# Redesigning a nanobody against a weevil protein

The target is a cathepsin propeptide inhibitor domain-containing protein from Dryophthorinae.

Target sequence: MSNLLSVDEEWANFKTKFNKSYESEEESQKRYEIFKENYHKVLEHNKKYEAGEVTSSLAINQFSDQSSDEFSSQACGLKCGLKATGLKSTAPQ

Starting nanobody, numbered sequentially like the target: QVQLQESGGGLVQPGGSLRLSCSASGSTSGILIMGWYRQALGKQRELVANIGDDGGIYYIDSVKGRFTISRDNAKNMVYLQMNSLKPEDTAVYFCNAQVQDSEYPGLLHFYWGQGTQVTVSS

Co-folded model of the target and the binder:
Amino acid sequence: MSNLLSVDEEWANFKTKFNKSYESEEESQKRYEIFKENYHKVLEHNKKYEAGEVTSSLAINQFSDQSSDEFSSQACGLKCGLKATGLKSTAPQ
Amino acid sequence: QVQLQESGGGLVQPGGSLRLSCSASGSTSGILIMGWYRQALGKQRELVANIGDDGGIYYIDSVKGRFTISRDNAKNMVYLQMNSLKPEDTAVYFCNAQVQDSEYPGLLHFYWGQGTQVTVSS
């Protein structure tokens, strides 16, 4: 329940921060589902980081609306989308 | 795993300069972004500057024109040249590396150095 509300706020922030504009509501919903999965992975991993169980934290970035299959099939991978807005990504608080 | 080691902090008068260095070791081939964060006493850690492996650069507004970030990929080094230093720049400065997750390439891991103190005081 509370995680769902937090996900919606993070989704809105993600779209604004990384200037996301989707061509249809169908695509927007698809991107939201991918983002939600990635955000939950971030939350789960960062619990371990805060507990000292892992040595790195994770964060949402400009590619967090892409699946790994989708990302892997791009010709230039992560470099295609690395822009000034991606460089604004900050460590979780 | 990536390990980061900072150096170059110190005490300087307002208007002075310092150059911070950060050395990366370990699994460094996956580092996409390196950067500097700072944490003043009683405040949250904040981004100062990032530099991508493609040379893209970002600075926060309060340091633009005064600080210069640069990267030597061959040596796995990142530098922060800090000019025209002000008392409000006083903080612990942390080197940061962001590494692509092997399973989810759209997620980045954040690694940290131990920090180096910069004190700007007359």

Every structure and binding outcome here is a computed prediction, not a measurement.

1. The binder takes two swaps, Ile57 to Lys in CDR2 and Pro105 to Trp in CDR3. Ile57 grazes the target's Leu87, while Pro105 rests against its Ser68 and Phe71. Looking at this pair, the predicted verdict is neutral, so the starting design remains the baseline. Trp105 trades Ser68 for Leu78 and adds a backbone hydrogen bond to target Asn61, perhaps an even exchange. Lys57 stays peripheral.

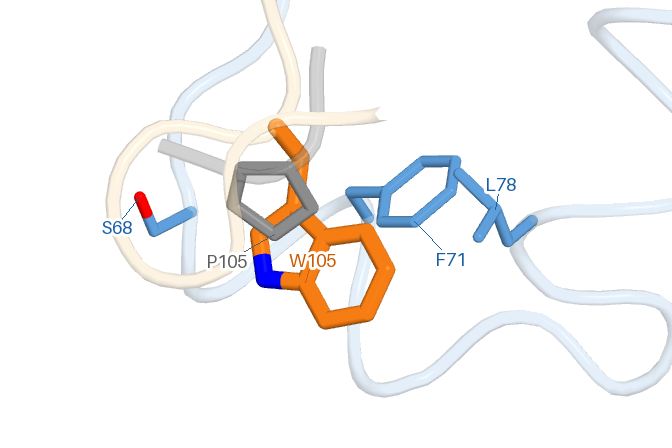
Pro105 to Trp near Ser68, Phe71 and Leu78, with the old side chain gray, the new one orange and target residues blue. The close-ups each come from a single predicted structure, whose polar contacts are dashed; a bond that most other predictions lack is treated as absent in the text.

2. Next come Tyr58 to Asp in CDR2 and Gly106 to Leu in CDR3. Tyr58 lies against target Leu87 and Lys88, and Gly106's backbone hydrogen-bonds to target Ser64. With both on the binder, predicted binding is up sharply, and this becomes the baseline. Asp58 makes no lasting contact, while Leu106 meets target Phe71 and bonds to Asn61 through its backbone. Covering an aromatic ring with a hydrophobic side chain plausibly helps, though either swap could contribute.

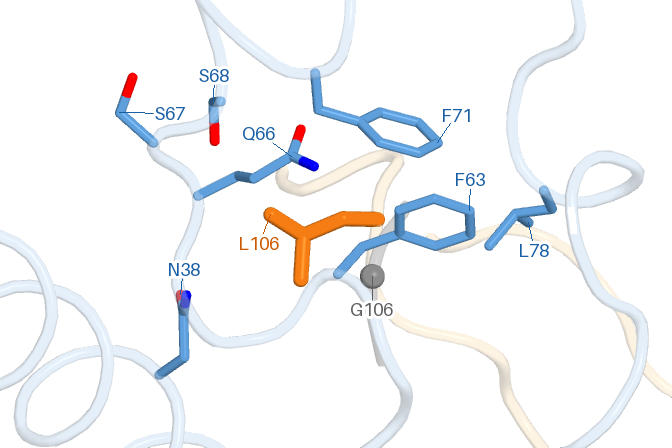
Gly106 to Leu among target Asn38, Phe63, Gln66 and Phe71.

3. This step tries Leu32 to Tyr in CDR1 and Asp54 to Glu in CDR2. Leu32 touches target Leu78, and Asp54 brushes target Lys79. Modelling suggests essentially unchanged binding, and neither is kept. Tyr32 hydrogen-bonds to the backbone of both target residues, and Glu54 forms a salt bridge with Lys79. These polar bonds may only replace ones made with water.

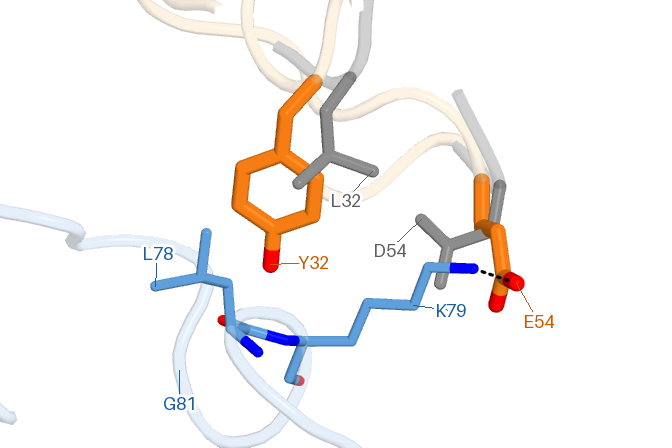
Leu32 to Tyr and Asp54 to Glu beside target Leu78 and Lys79.

4. The swaps are Asp54 to Pro, at the fringe of target Lys79, and Leu106 to Asn, against target Phe71. Once they are in the sequence, predicted affinity is lower, and the baseline stands. Asn106 still touches Phe71 and gains a hydrogen bond to the target's Gln66 backbone. A polar amide may suit that ring less than leucine does, or Pro54 may strain CDR2.

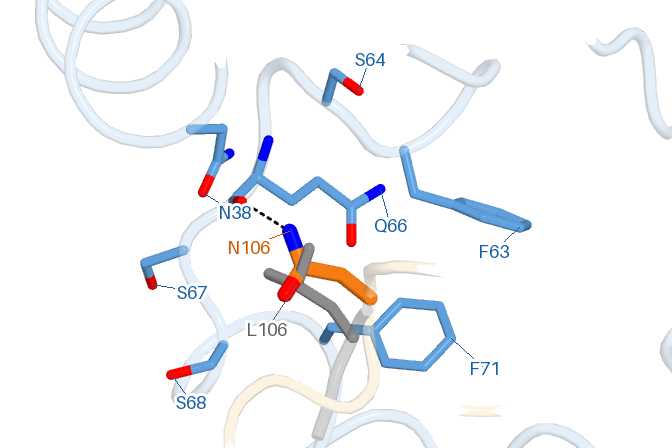
Leu106 to Asn near target Ser64, Gln66 and Phe71.

5. Now Asp54 to Thr, near target Lys79, joins Leu108 to Ile in CDR3, where the leucine contacts target Leu78. When these enter the baseline, predicted binding is left about the same, so both are dropped. Thr54 remains marginal, and Ile108 reaches target Leu82 as well as Leu78. Rearranging a hydrophobic side chain of the same size seems to add little.

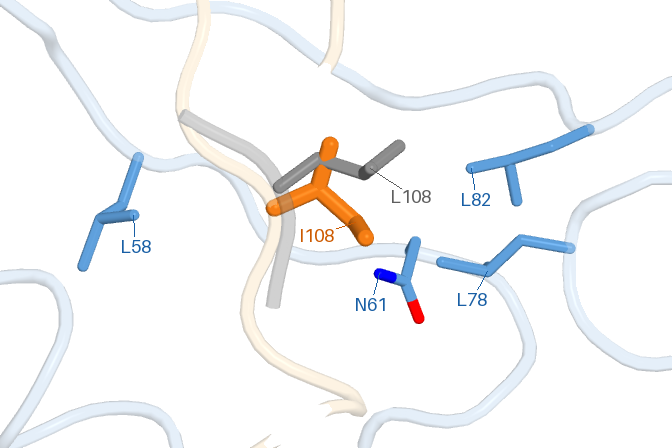
Leu108 to Ile near target Leu78 and Leu82.

6. Both swaps fall in CDR2: Gly52 to Pro, at a position with no stable target contact, and Asp54 to Glu, near target Lys79. Under this pair, the modelled interface becomes neither stronger nor weaker, and the baseline holds. Pro52 stays clear of the target. Glu54 again bridges to Lys79 without an overall gain, suggesting this charge pair is worth little.

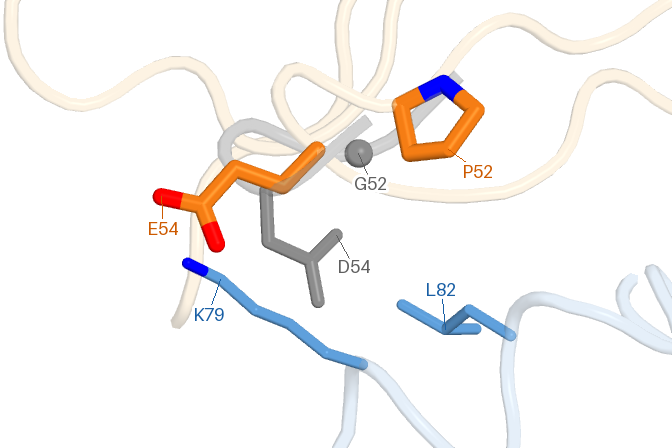
Gly52 to Pro and Asp54 to Glu near target Lys79 and Leu82.

7. In CDR3, Leu106 to Tyr comes with Phe110 to Ser. Leu106 covers target Phe71, while Phe110 leans on target Ala59 and pairs backbones with Ser57. The predicted verdict is unfavorable, and neither carries forward. Tyr106 adds hydrogen bonds to target Asn38 and Lys41, but binder Leu107 loses Lys41. Ser110 keeps the backbone pairing and gives up Ala59, so lost hydrophobic cover may outweigh the new bonds.

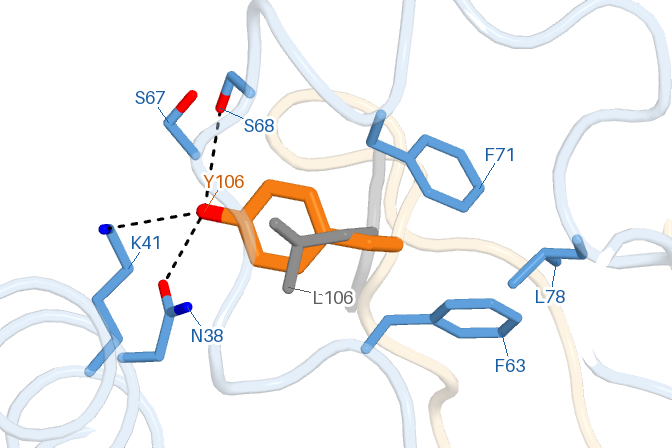
Leu106 to Tyr among target Asn38, Lys41, Ser68 and Phe71.

8. CDR3 takes Tyr104 to Val and Phe110 to Val. The tyrosine lies against target Lys41, the phenylalanine against target Ala59. With these on the binder, predicted binding is down steeply, and the baseline stays. Val104 only skims Lys41 and Ser68, and Val110 keeps its backbone bond but loses Ala59. Valine is probably too short to replace one or both rings.

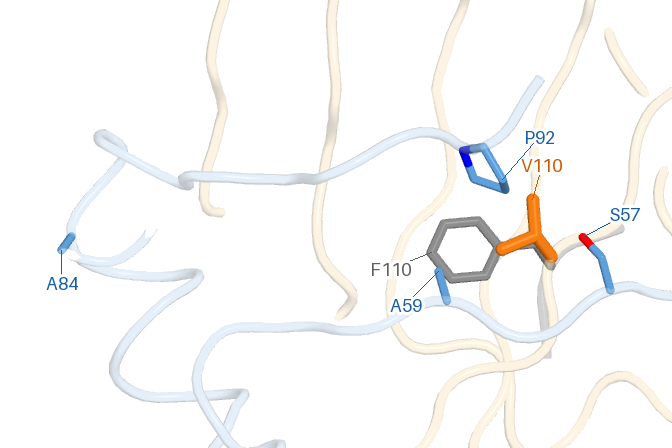
Phe110 to Val near target Ser57, Ala59 and Pro92.

9. Back in CDR2, Gly52 to Arg accompanies Asp54 to Gly. Gly52 has no settled contact, and Asp54 brushes target Lys79. Modelling suggests much poorer binding, so both are discarded. Arg52 grazes target Leu82, and Gly54 has no steady partner. The contacts don't explain so large a drop, though added positive charge near Lys79 could play a part.

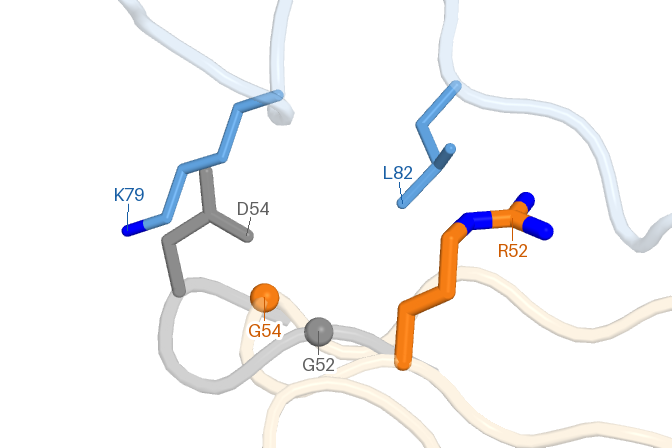
Gly52 to Arg and Asp54 to Gly near target Lys79 and Leu82.

10. This step makes Leu107 to Lys and Leu108 to Pro in CDR3. Leu107 nestles against target Lys41 and Leu58, and Leu108 against target Leu78. Once both are in, expected affinity is far lower, and the baseline stands. The model cannot place this binder reliably, so any explanation is tentative. Lysine would bring charge to a largely hydrophobic spot, and proline could distort the backbone that runs along the target's strand.

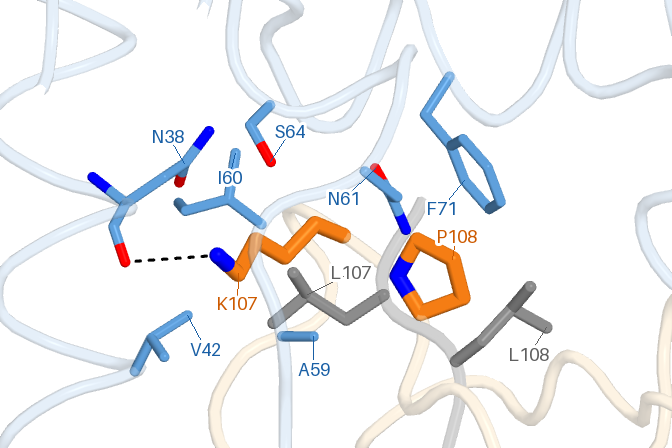
Leu107 to Lys and Leu108 to Pro near target Val42, Ala59, Ile60 and Asn61.

11. Asp58 to Leu, at a position with no regular contact, is paired with Leu106 to Met, beside target Phe71. When they are introduced, predicted binding is essentially unchanged, and neither is adopted. The binder's Leu58 finds target Thr85, while Met106 keeps Phe71 and adds Ser68. Methionine looks like a fair hydrophobic substitute for leucine.

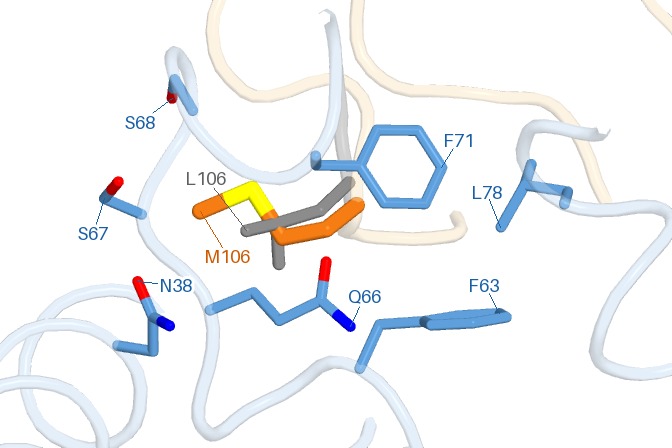
Leu106 to Met near target Phe63, Ser68 and Phe71.

12. Leu106 to Met, next to target Phe71, now comes with His109 to Tyr in CDR3. His109 hydrogen-bonds to target Ser56 and rests on target Leu58. Under these swaps, the modelled interface becomes weaker, so the baseline holds. Tyr109 reaches target His45 but loses the Ser56 bond, and binder Leu107 lets go of Lys41. Since Met106 appeared tolerated in step 11, the tyrosine is the likelier cause.

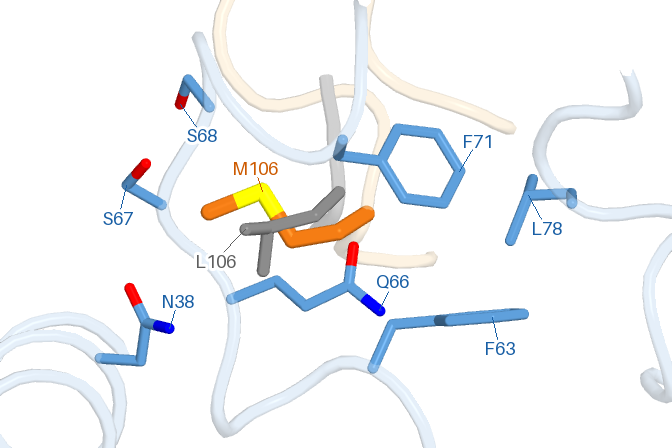
Leu106 to Met among target Asn38, Ser68 and Phe71.

13. The swaps are His109 to Gln and Phe110 to Ile, whose original residues run along the target strand from Ser56 to Ala59. The predicted verdict is strongly unfavorable, and both are dropped. The new residues keep the same partners and hydrogen bonds, while binder Leu107 moves from Lys41 to Val42. The contacts offer little explanation, but flat rings may fit this strand better.

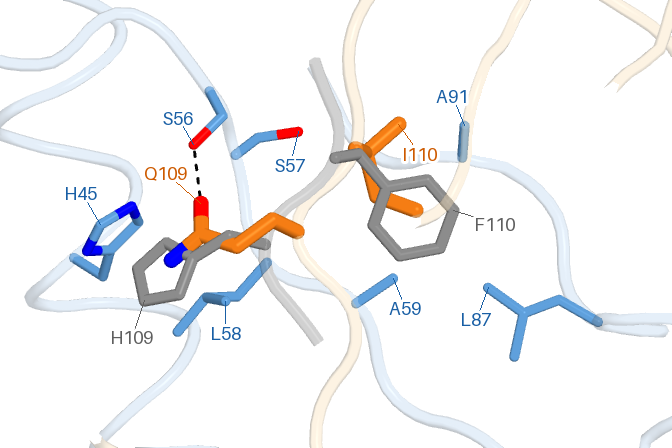
His109 to Gln and Phe110 to Ile along target Ser56, Ser57, Leu58 and Ala59.

14. CDR3 takes Val99 to Pro and Leu108 to Phe. Val99 has no consistent contact, and Leu108 touches target Leu78. With this pair on the binder, predicted binding is up, giving a new baseline. The pose shifts: Phe108 pairs backbones with target Ala59 and lies against Ala59, Ile60, Asn61 and Leu82. Binder Leu106 gains target Phe63, and framework Arg45 hydrogen-bonds to target Tyr49. The larger ring may fill this site better, while Pro99, which only brushes Leu78, may stiffen the loop.

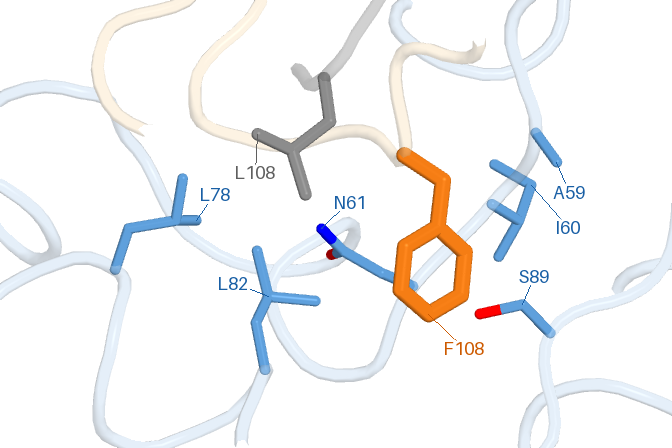
Leu108 to Phe among target Ala59, Ile60, Asn61 and Leu82.

15. Next are Leu107 to Phe and Phe110 to Tyr. Leu107 now sits among target Val42, Leu58, Ala59 and Ile60, and Phe110 against target Thr90 and Pro92. Modelling suggests about the same binding, so the baseline stays. Phe107 extends to target Asn38 and Lys41, while Tyr110 keeps its Ser57 backbone bond but loses Thr90 and Pro92. Both swaps may be tolerated, or their effects may cancel.

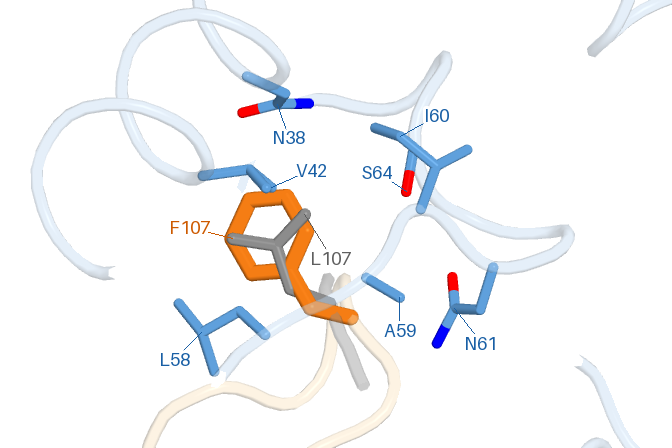
Leu107 to Phe among target Asn38, Val42, Leu58 and Ile60.

16. Asp58 to Tyr and Phe108 to Leu restore two starting residues. Asp58 skims target Ala84, Gly86 and Lys88, while Phe108 spans target Ala59 to Asn61 and touches Leu82. Once both are in, predicted affinity is lower, and neither is kept. Tyr58 regains target Leu87 and Lys88, but Leu108 makes only glancing contacts and loses the Ala59 backbone bond. That supports a role for the phenylalanine without isolating it.

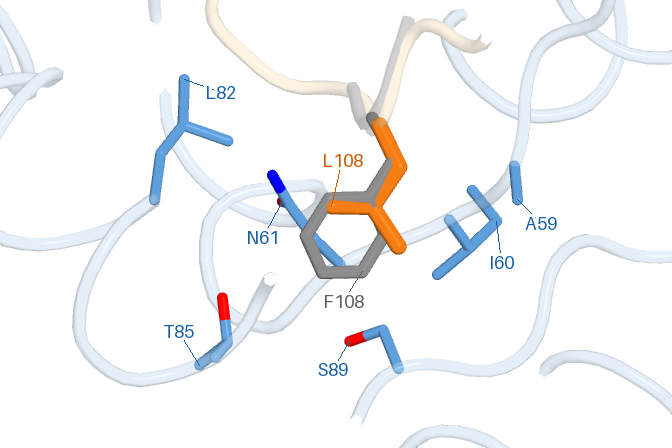
Phe108 to Leu near target Ala59, Ile60, Asn61 and Leu82.

The best design is the step 14 baseline, carrying Tyr58 to Asp, Val99 to Pro, Gly106 to Leu and Leu108 to Phe. It is predicted to bind far better than the start, with a confidently modelled interface.

Final sequence: QVQLQESGGGLVQPGGSLRLSCSASGSTSGILIMGWYRQALGKQRELVANIGDDGGIDYIDSVKGRFTISRDNAKNMVYLQMNSLKPEDTAVYFCNAQPQDSEYPLLFHFYWGQGTQVTVSS

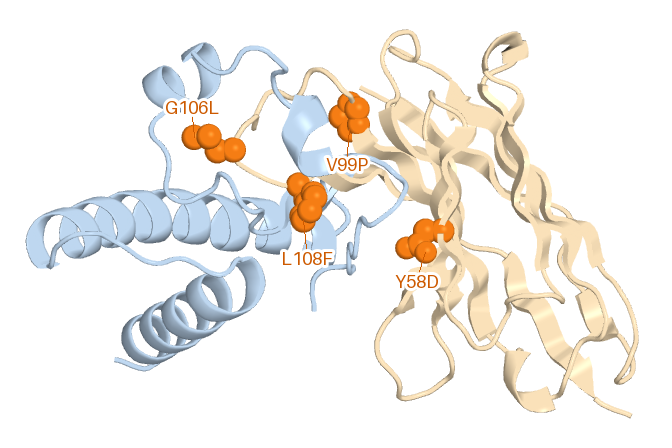
The final complex, with the target pale blue, the binder pale orange and changed side chains as orange spheres.

The predictions favor a binder whose CDR3 pairs backbones with target Ser57 and Ala59 and lays hydrophobic side chains around that strand. Binder position 106 seems to suit leucine or methionine against target Phe71, and 107 leucine or phenylalanine near target Val42 and Ile60. Phenylalanine is favored at 108, between the strand and target Leu82. The models also support keeping Tyr104, His109 with its bond to target Ser56, and an aromatic ring at 110. Since swaps came in pairs, each preference is an inference.

The predictions argue against trading those rings for smaller side chains, putting asparagine at 106, combining Lys107 with Pro108, or combining Arg52 with Gly54. Extra polar bonds around target Lys79 bring no predicted gain.